Redesigning a minibinder for TusD, edit by edit

The target is the bacterial sulfurtransferase complex subunit TusD.

Target sequence: MRLTILVQCPPQAYSDSLNALNFSAAALKRGHSIDKVFFYGDGVYTAGAQTAAAQDDKSVSELWQNFIEENSIDALVCISSATQRGIIDDERFSRTNTNNMTCLPCYRIAGLGELIDAYQQGHRLIQFH

Starting binder sequence: AFYLLDEILADMKDEVKILKEGKDEKQLDKLERRIERLLKNQERELEKVKKSDSKDKGKEVREIRRLLRLIRAALKMIRRLKREIRRERRN

Computed backbone of the complex, before any changes:
């Protein structure tokens, strides 16, 4: 089964975000494929470099980063949600703007058209709030 | 299970505004083509449901027709903003 995972909960909503991560990991173990994980709304904070800075315990942002990198997940950040929250792609703006937060390199900024494509390709869209 | 498409289409208005402000005609073109494909697929689905013997036929027709109104509104907005970008570039 081909899945697209939509994450709208922020990393500060630890239990909800961890549920999404655990579901995604379990889906891979059961032989499903994850086409993409799409971070939307407050979920875009998961991809922020400053969100991953907590040093004394593993944040859910660090767990997401490890999961994405270890499994080569196509991890997307919604352009409208990111723009509204001051999260930008460092490669595009790092030299021309003063940035409050940059997107970790394992993520890419993309539009809601990616979700439309996933729907039309028959992917199962699974939403976490 | 509610269609996630309603939520995506409603939130797309904010994305289209951001793309227009940045004058990103290429991304608007990509989005337009995606929405046009969605329109065709839903029109085809409506015709299938109308011809079916489904117990929930009337409910399914109403749901698809509501989605079609949202899709057409989104497409009209994208096309209008693309024309505005082109007009602004010619000045």
């Amino acid at each position: 089964m081909r899945l697209t995972i939509l994450v709208q909960c922020p990393p500060q909503a630890y239990s909800d975000s961890l549920n999404a991560l655990n579901f995604s990991a379990a889906a891979l173990k059961r032989g499903h494929s994850i086409d993409k994980v799409f971070f939307y709304g407050d979920g875009v904070y998961t991809a922020g470099a400053q969100t991953a800075a907590a040093q004394d315990d593993k944040s859910v942002s660090e767990l997401w980063q490890n999961f994405i990198e270890e499994n080569s997940i196509d991890a997307l950040v919604c352009i409208s949600s990111a723009t509204q929250r001051g999260i930008i792609d460092d490669e595009r703006f790092s030299r021309t703007n003063t940035n409050n937060m940059t997107c970790l390199p394992c993520y890419r900024i993309a539009g809601l058209g990616e979700l439309i494509d996933a729907y039309q390709q028959g992917h199962r869209l699974i939403q976490f709030h | 299970a509610f269609y996630l498409l309603d939520e995506i289409l409603a939130d797309m208005k904010d994305e289209v505004k951001i793309l227009k402000e940045g004058k990103d005609e290429k991304q608007l073109d990509k989005l337009e083509r995606r929405i046009e494909r969605l329109l065709k697929n839903q029109e085809r689905e409506l015709e299938k449901v109308k011809k079916s013997d489904s117990k929930d036929k009337g409910k399914e027709v109403r749901e698809i027709r509501r989605l079609l109104r949202l899709i057409r509104a989104a497409l009209k907005m994208i096309r209008r903003l693309k024309r505005e970008i082109r007009r602004e570039r010619r000045n």

All the structures and binding outcomes here are computed predictions, and none has been measured.

What happens when the first round makes Asp11Trp and Met12Ala in the binder's first helix? Predicted affinity falls, and the starting design remains the incumbent. Asp11 lies against the target's Tyr40 and hydrogen-bonds to it, while Met12 covers the target's Leu112 and Ile116. The variant cannot be placed reliably on TusD. Swapping a small polar partner for a bulky ring could be responsible, as could stripping away a hydrophobic side chain.

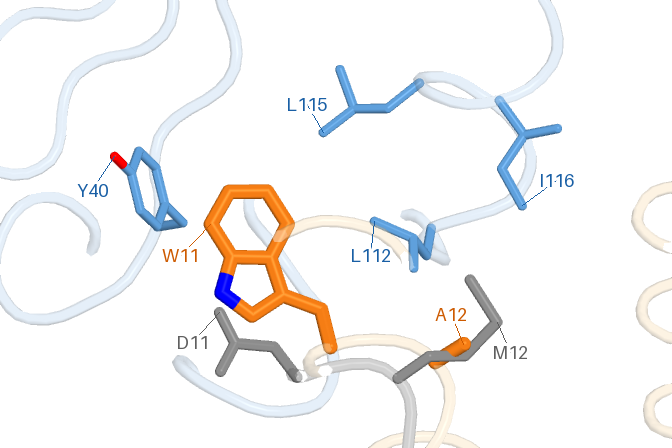
Asp11Trp and Met12Ala near the target's Tyr40, Leu112, Leu115 and Ile116, with old side chains in gray, new ones in orange and target residues in blue. Dashes in these pictures mark polar contacts in a single prediction; some don't hold up in repeat predictions, and the text doesn't count them.

How do Leu5Phe and Ile8Leu fare on the same helix? The pair underperforms in silico and is dropped. In the incumbent, Leu5 rests on the target's Tyr119, and Ile8 meets its Leu112, Leu115 and Ile116. Both replacements are hydrophobic, yet no dependable binding arrangement emerges, which suggests that shape matters at one or both sites.

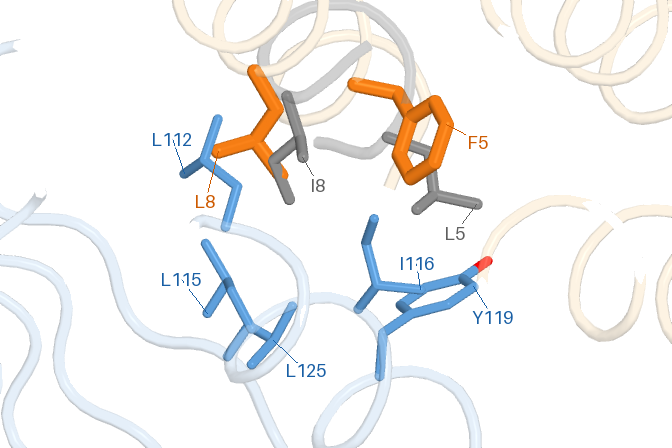
Leu5Phe and Ile8Leu beside the target's Leu112, Leu115, Ile116, Tyr119 and Leu125.

What about Glu15Trp, farther along that helix? Predicted affinity falls sharply, so Glu15 stays. The glutamate lies against the target's Ile79 and Gly111 and hydrogen-bonds to the backbone of its Leu112. With tryptophan, the binder's placement becomes uncertain. A large, rigid ring may simply not fit so close to the target's main chain.

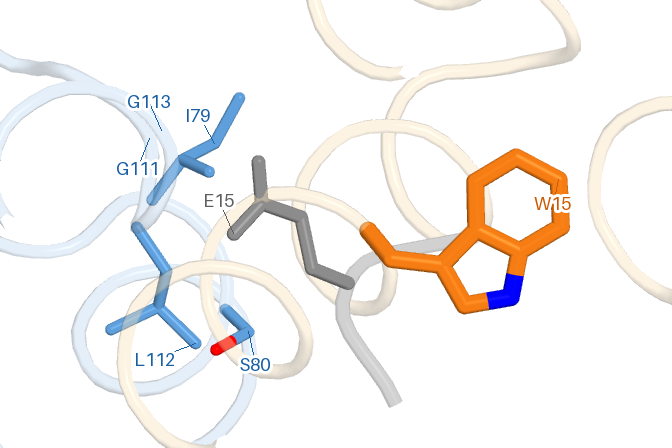
Glu15Trp, overlaid on the earlier design's pose, with the target's Ile79, Ser80, Gly111, Leu112 and Gly113.

What does Arg34Phe do in the binder's second helix? It is predicted to boost binding and becomes the incumbent. Arg34 touches the target's Gly113 and Asp117 and forms salt bridges with its Glu114 and Asp117. Phenylalanine gives up the bridges but keeps the packing, and its flat ring plausibly suits the surface that glycine leaves open.

The binder also shifts. Its Ala1, Phe2 and Tyr3 reach the target's Gln127, Arg124 and Leu6, respectively, while its Leu4 leaves the target's Leu125 and its Glu7 loses hydrogen bonds to the target's Gln8 and Gln127. The gain may therefore not be purely local.

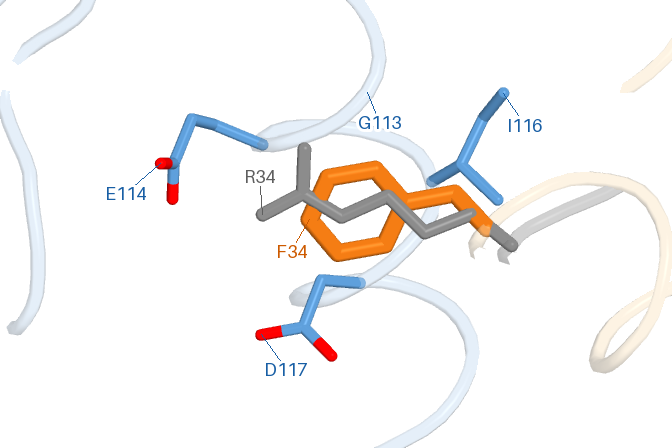
Arg34Phe with the target's Gly113, Glu114, Ile116 and Asp117.

Does Gln27Met, earlier in the second helix, make a difference? Predicted affinity is essentially unchanged, and the incumbent stands. Gln27 leans on the target's Ile79, whereas methionine only grazes Ile79 and Gly111. Elsewhere, the binder's Leu4 and Met12 gain packing as its first three residues lose some contacts. A greasier side chain seems to offer little here.

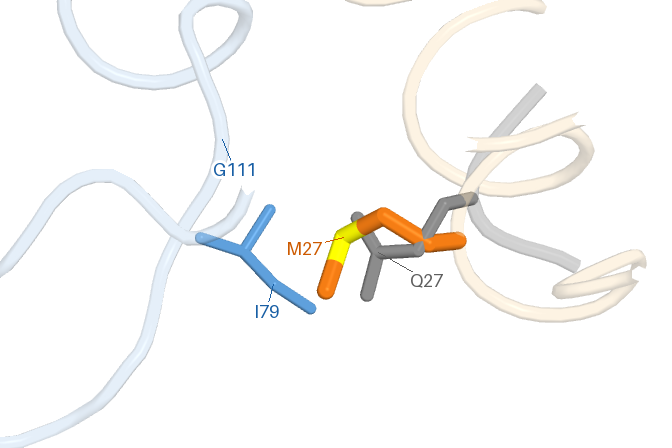
Gln27Met near the target's Ile79 and Gly111.

And Leu5Met, on its own? The edit is predicted to diminish binding and is set aside. Leucine sits against the target's Tyr119, but the methionine variant has no trustworthy modelled position. Since both side chains are nonpolar and similar in size, leucine's branched shape may be what counts.

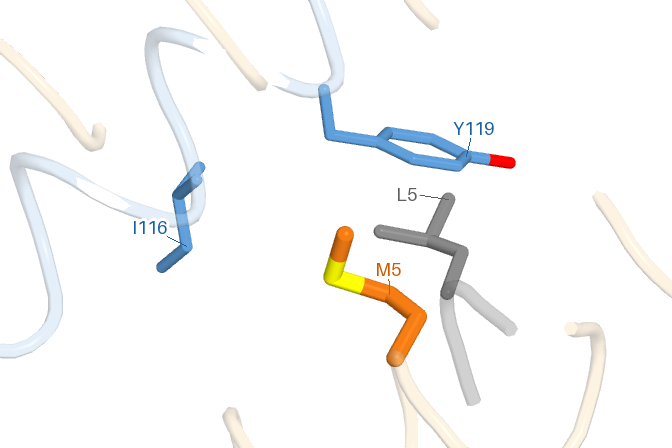
Leu5Met beside the target's Ile116 and Tyr119.

What comes of pairing Phe2Glu with Phe34Tyr? This variant underperforms in silico, and both phenylalanines stay. Near the binder's N-terminus, Phe2 lies on the target's Arg124 and Ile126, while glutamate finds no lasting partner and neighboring Ala1 and Tyr3 lose contacts too. Tyr34 still covers the target's Gly113 and Asp117. That points toward the N-terminus, although a cost from tyrosine's hydroxyl cannot be excluded.

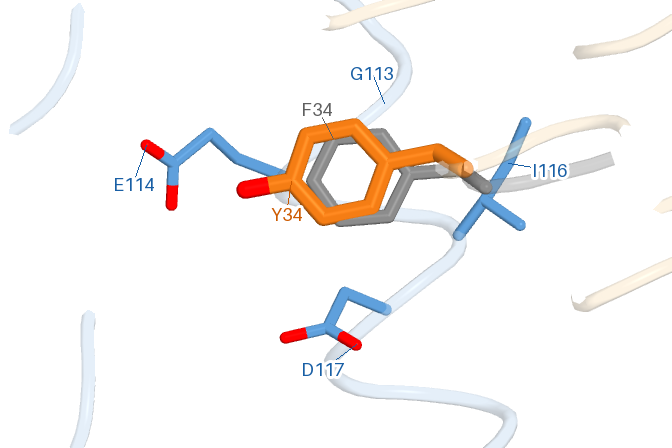
Phe34Tyr with the target's Gly113, Glu114, Ile116 and Asp117.

How does the binder respond to Phe2Val together with Asp24Leu? Predicted affinity falls a long way, and neither edit is kept. Valine offers less surface than the ring that meets the target's Arg124 and Ile126. Asp24, in the loop between the first two binder helices, only brushes the target's Ile79, but leucine might disturb the turn. With no reliable model of the complex, both explanations remain open.

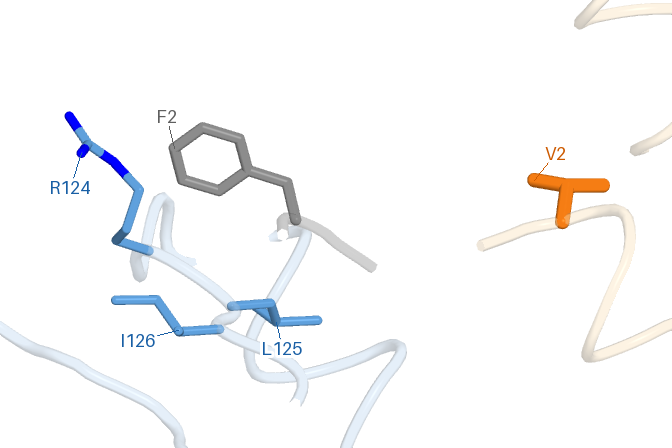
Phe2Val, overlaid on the earlier design's pose, with the target's Arg124, Leu125 and Ile126.

Where do Phe2Leu and Glu15Arg lead? The pair badly underperforms in silico and is discarded. In the incumbent, Glu15 nestles against the target's Ser80, Gly111 and Leu112, hydrogen-bonding to Ser80 and the Leu112 backbone. Arginine is longer, reverses the charge and cannot accept hydrogen bonds as glutamate does. The variant's placement is unresolved, and losing the Phe2 ring may contribute.

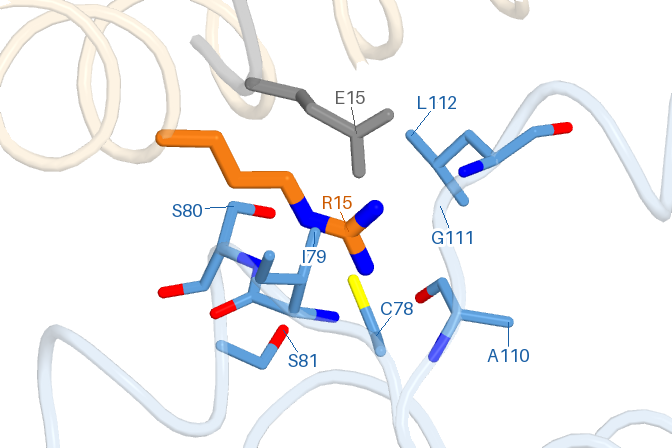
Glu15Arg, overlaid on the earlier design's pose, with the target's Cys78 to Ser81 and Ala110 to Leu112.

What is the effect of Leu5Ser with Gln27Arg? Together they are predicted to diminish binding, so the incumbent holds. Arg27 keeps glutamine's contact with the target's Ile79, but small, polar Ser5 no longer engages its Tyr119. The binder moves, bringing its Phe2 off the target's Arg124 and onto Tyr119, and its Glu7 against the target's Tyr40. Losing Leu5 is a plausible cause, consistent with the other substitutions there.

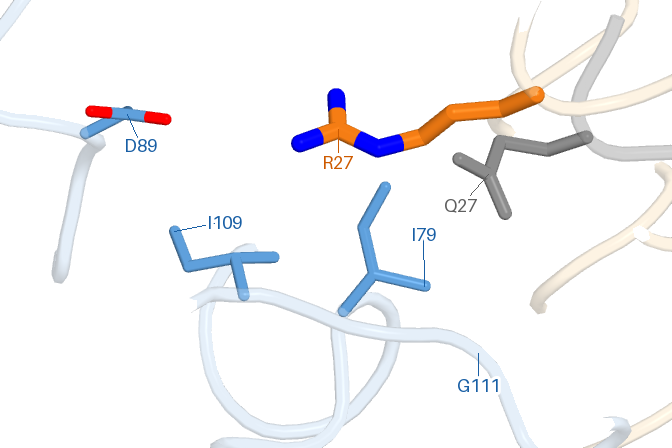
Gln27Arg near the target's Ile79, Asp89, Ile109 and Gly111.

What if Gly22Leu, at the end of the first helix, is combined with Leu31Gln in the second? Predicted affinity rises, and this becomes the incumbent. Gly22 has no steady partner, whereas leucine reaches the target's Thr83. Leu31 only skims the target's Gly113 and Ile116, but glutamine settles against Gly111 and hydrogen-bonds to the Gly113 backbone, a natural job for an amide.

The binder's Met12 also gains contact with the target's Leu112 and Ile116, though its Tyr3 leaves the target's Leu125 and its Glu15 loses the hydrogen bond to the target's Ser80. Either edit, or both, could account for the gain.

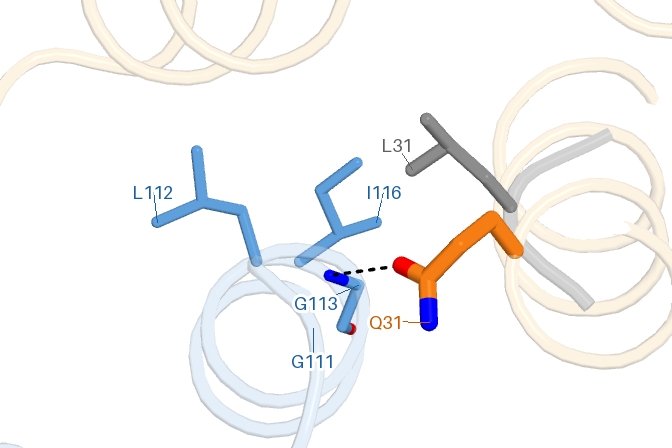
Leu31Gln with the target's Gly111, Leu112, Gly113 and Ile116.

How does a round with Leu22Lys and Phe34Leu turn out? It underperforms in silico and is not carried forward. Lys22 retains contact with the target's Thr83 and adds its Phe93. Leu34 still meets the target's Gly113 and Asp117 but misses Glu114, which the ring now touches. The binder's Lys30 forms a salt bridge with that glutamate while nearing the target's like-charged Arg108. Reduced coverage at position 34 may matter, but these mixed changes offer no clear explanation.

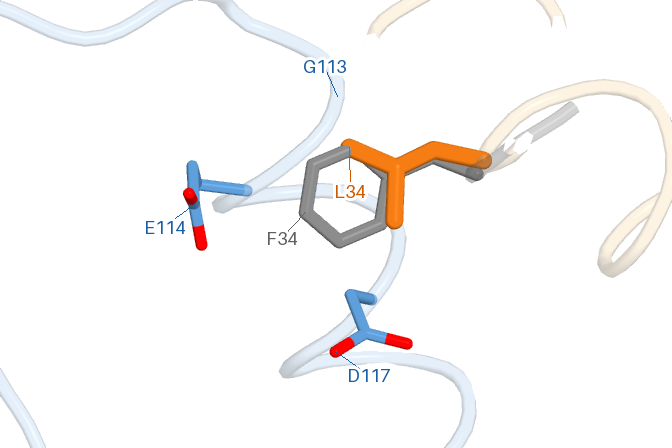
Phe34Leu beside the target's Gly113, Glu114 and Asp117.

What does Glu15Lys do alone? Predicted affinity falls steeply, and the incumbent is unchanged. Glu15 fits among the target's Ile79, Ser80, Gly111 and Leu112, still bonded to the Leu112 backbone, while the lysine variant cannot be docked with any certainty. Together with the arginine result, this suggests that the site disfavors positive charge.

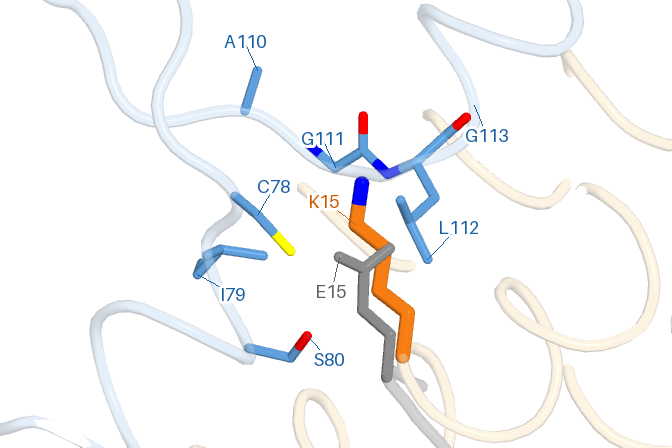
Glu15Lys, overlaid on the earlier design's pose, with the target's Cys78 to Ser80 and Ala110 to Gly113.

And Glu15Met at the same site? Predicted affinity holds about level, so glutamate is retained. Methionine touches the same target residues, Ile79, Ser80, Gly111 and Leu112, without the backbone hydrogen bond. Neither that bond nor the negative charge appears essential, perhaps because a slim, neutral chain fills the space well enough to compensate.

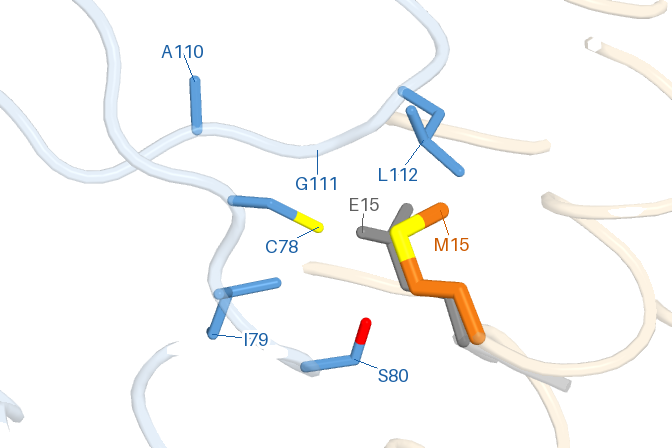
Glu15Met with the target's Cys78 to Ser80 and Ala110 to Leu112.

What follows from Leu38Phe and Asn41Gly in the second helix? The combination outperforms the incumbent in silico and replaces it. Leu38 touches the target's Ile116 and Gln120, with a backbone hydrogen bond to the latter. Phenylalanine loses that bond but extends the packing to the target's Tyr119. Gly41 gives up asparagine's hydrogen bond to Gln120, and the binder's Gln42 forms one instead. Farther away, the binder's Leu22 reaches the target's Phe93. A broader hydrophobic contact is an appealing explanation, though neither edit is tested alone.

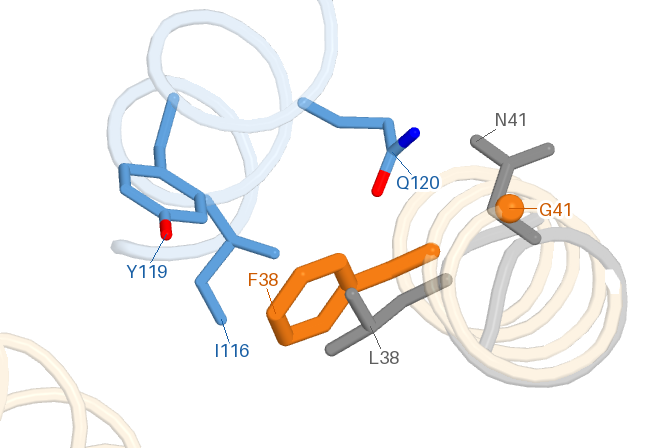
Leu38Phe and Asn41Gly with the target's Ile116, Tyr119 and Gln120.

How do Glu15Asp and Phe38Leu compare? They are predicted to diminish binding and are left out. The shorter Asp15 keeps the bond to the target's Leu112 backbone and adds hydrogen bonds to its Ser80. Leu38 reaches the same target residues as the ring, Ile116, Tyr119 and Gln120. However, the binder's Gln42 loses its bond to Gln120, and its Ile18 trades the target's Gln84 for Ile79. The contacts do not reveal which edit is costly.

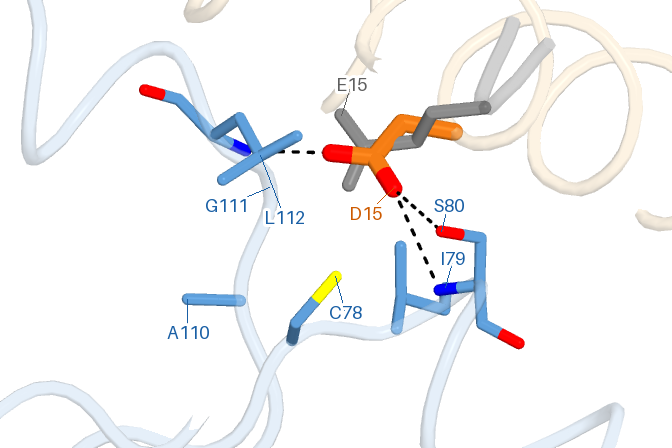
Glu15Asp with the target's Cys78 to Ser80 and Ala110 to Leu112.

The best design overall carries Gly22Leu, Leu31Gln, Arg34Phe, Leu38Phe and Asn41Gly. It far outperforms the start in silico, and its interface is modelled with confidence.

Final binder sequence: AFYLLDEILADMKDEVKILKELKDEKQLDKQERFIERFLKGQERELEKVKKSDSKDKGKEVREIRRLLRLIRAALKMIRRLKREIRRERRN

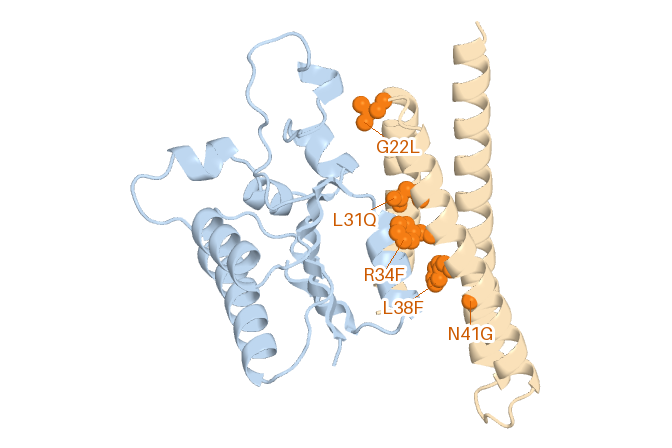
The final complex, with the target in pale blue, the binder in pale orange and side chains that differ from the start as orange spheres.

So what does TusD want from a binder? The predictions favor hydrophobic coverage of the target helix bearing Ile116 and Tyr119, supplied by the binder's Leu5, Ile8, Leu9, Met12 and Phe38, with Leu4 on the target's neighboring Leu6 and Leu125. At binder position 34, over the target's Gly113, they favor phenylalanine above a salt-bridging arginine. Binder position 15, beside the target's Gly111 and Leu112, suits a slender glutamate or methionine.

Around this core, the favored design sets Ile18, Leu19 and Leu22 against the target patch that includes Ile79, Thr83 and Phe93. Its Gln31 and Gln42 hydrogen-bond to the target's Gly113 backbone and Gln120, and its Asp24 and Arg37 form salt bridges with the target's Arg92 and Asp117, though none of these contacts is tested in isolation.

The predictions argue most strongly against a bulky ring or a positive charge at binder position 15. They also discourage replacing Leu5 and, less conclusively because those edits always come paired, giving up Phe2.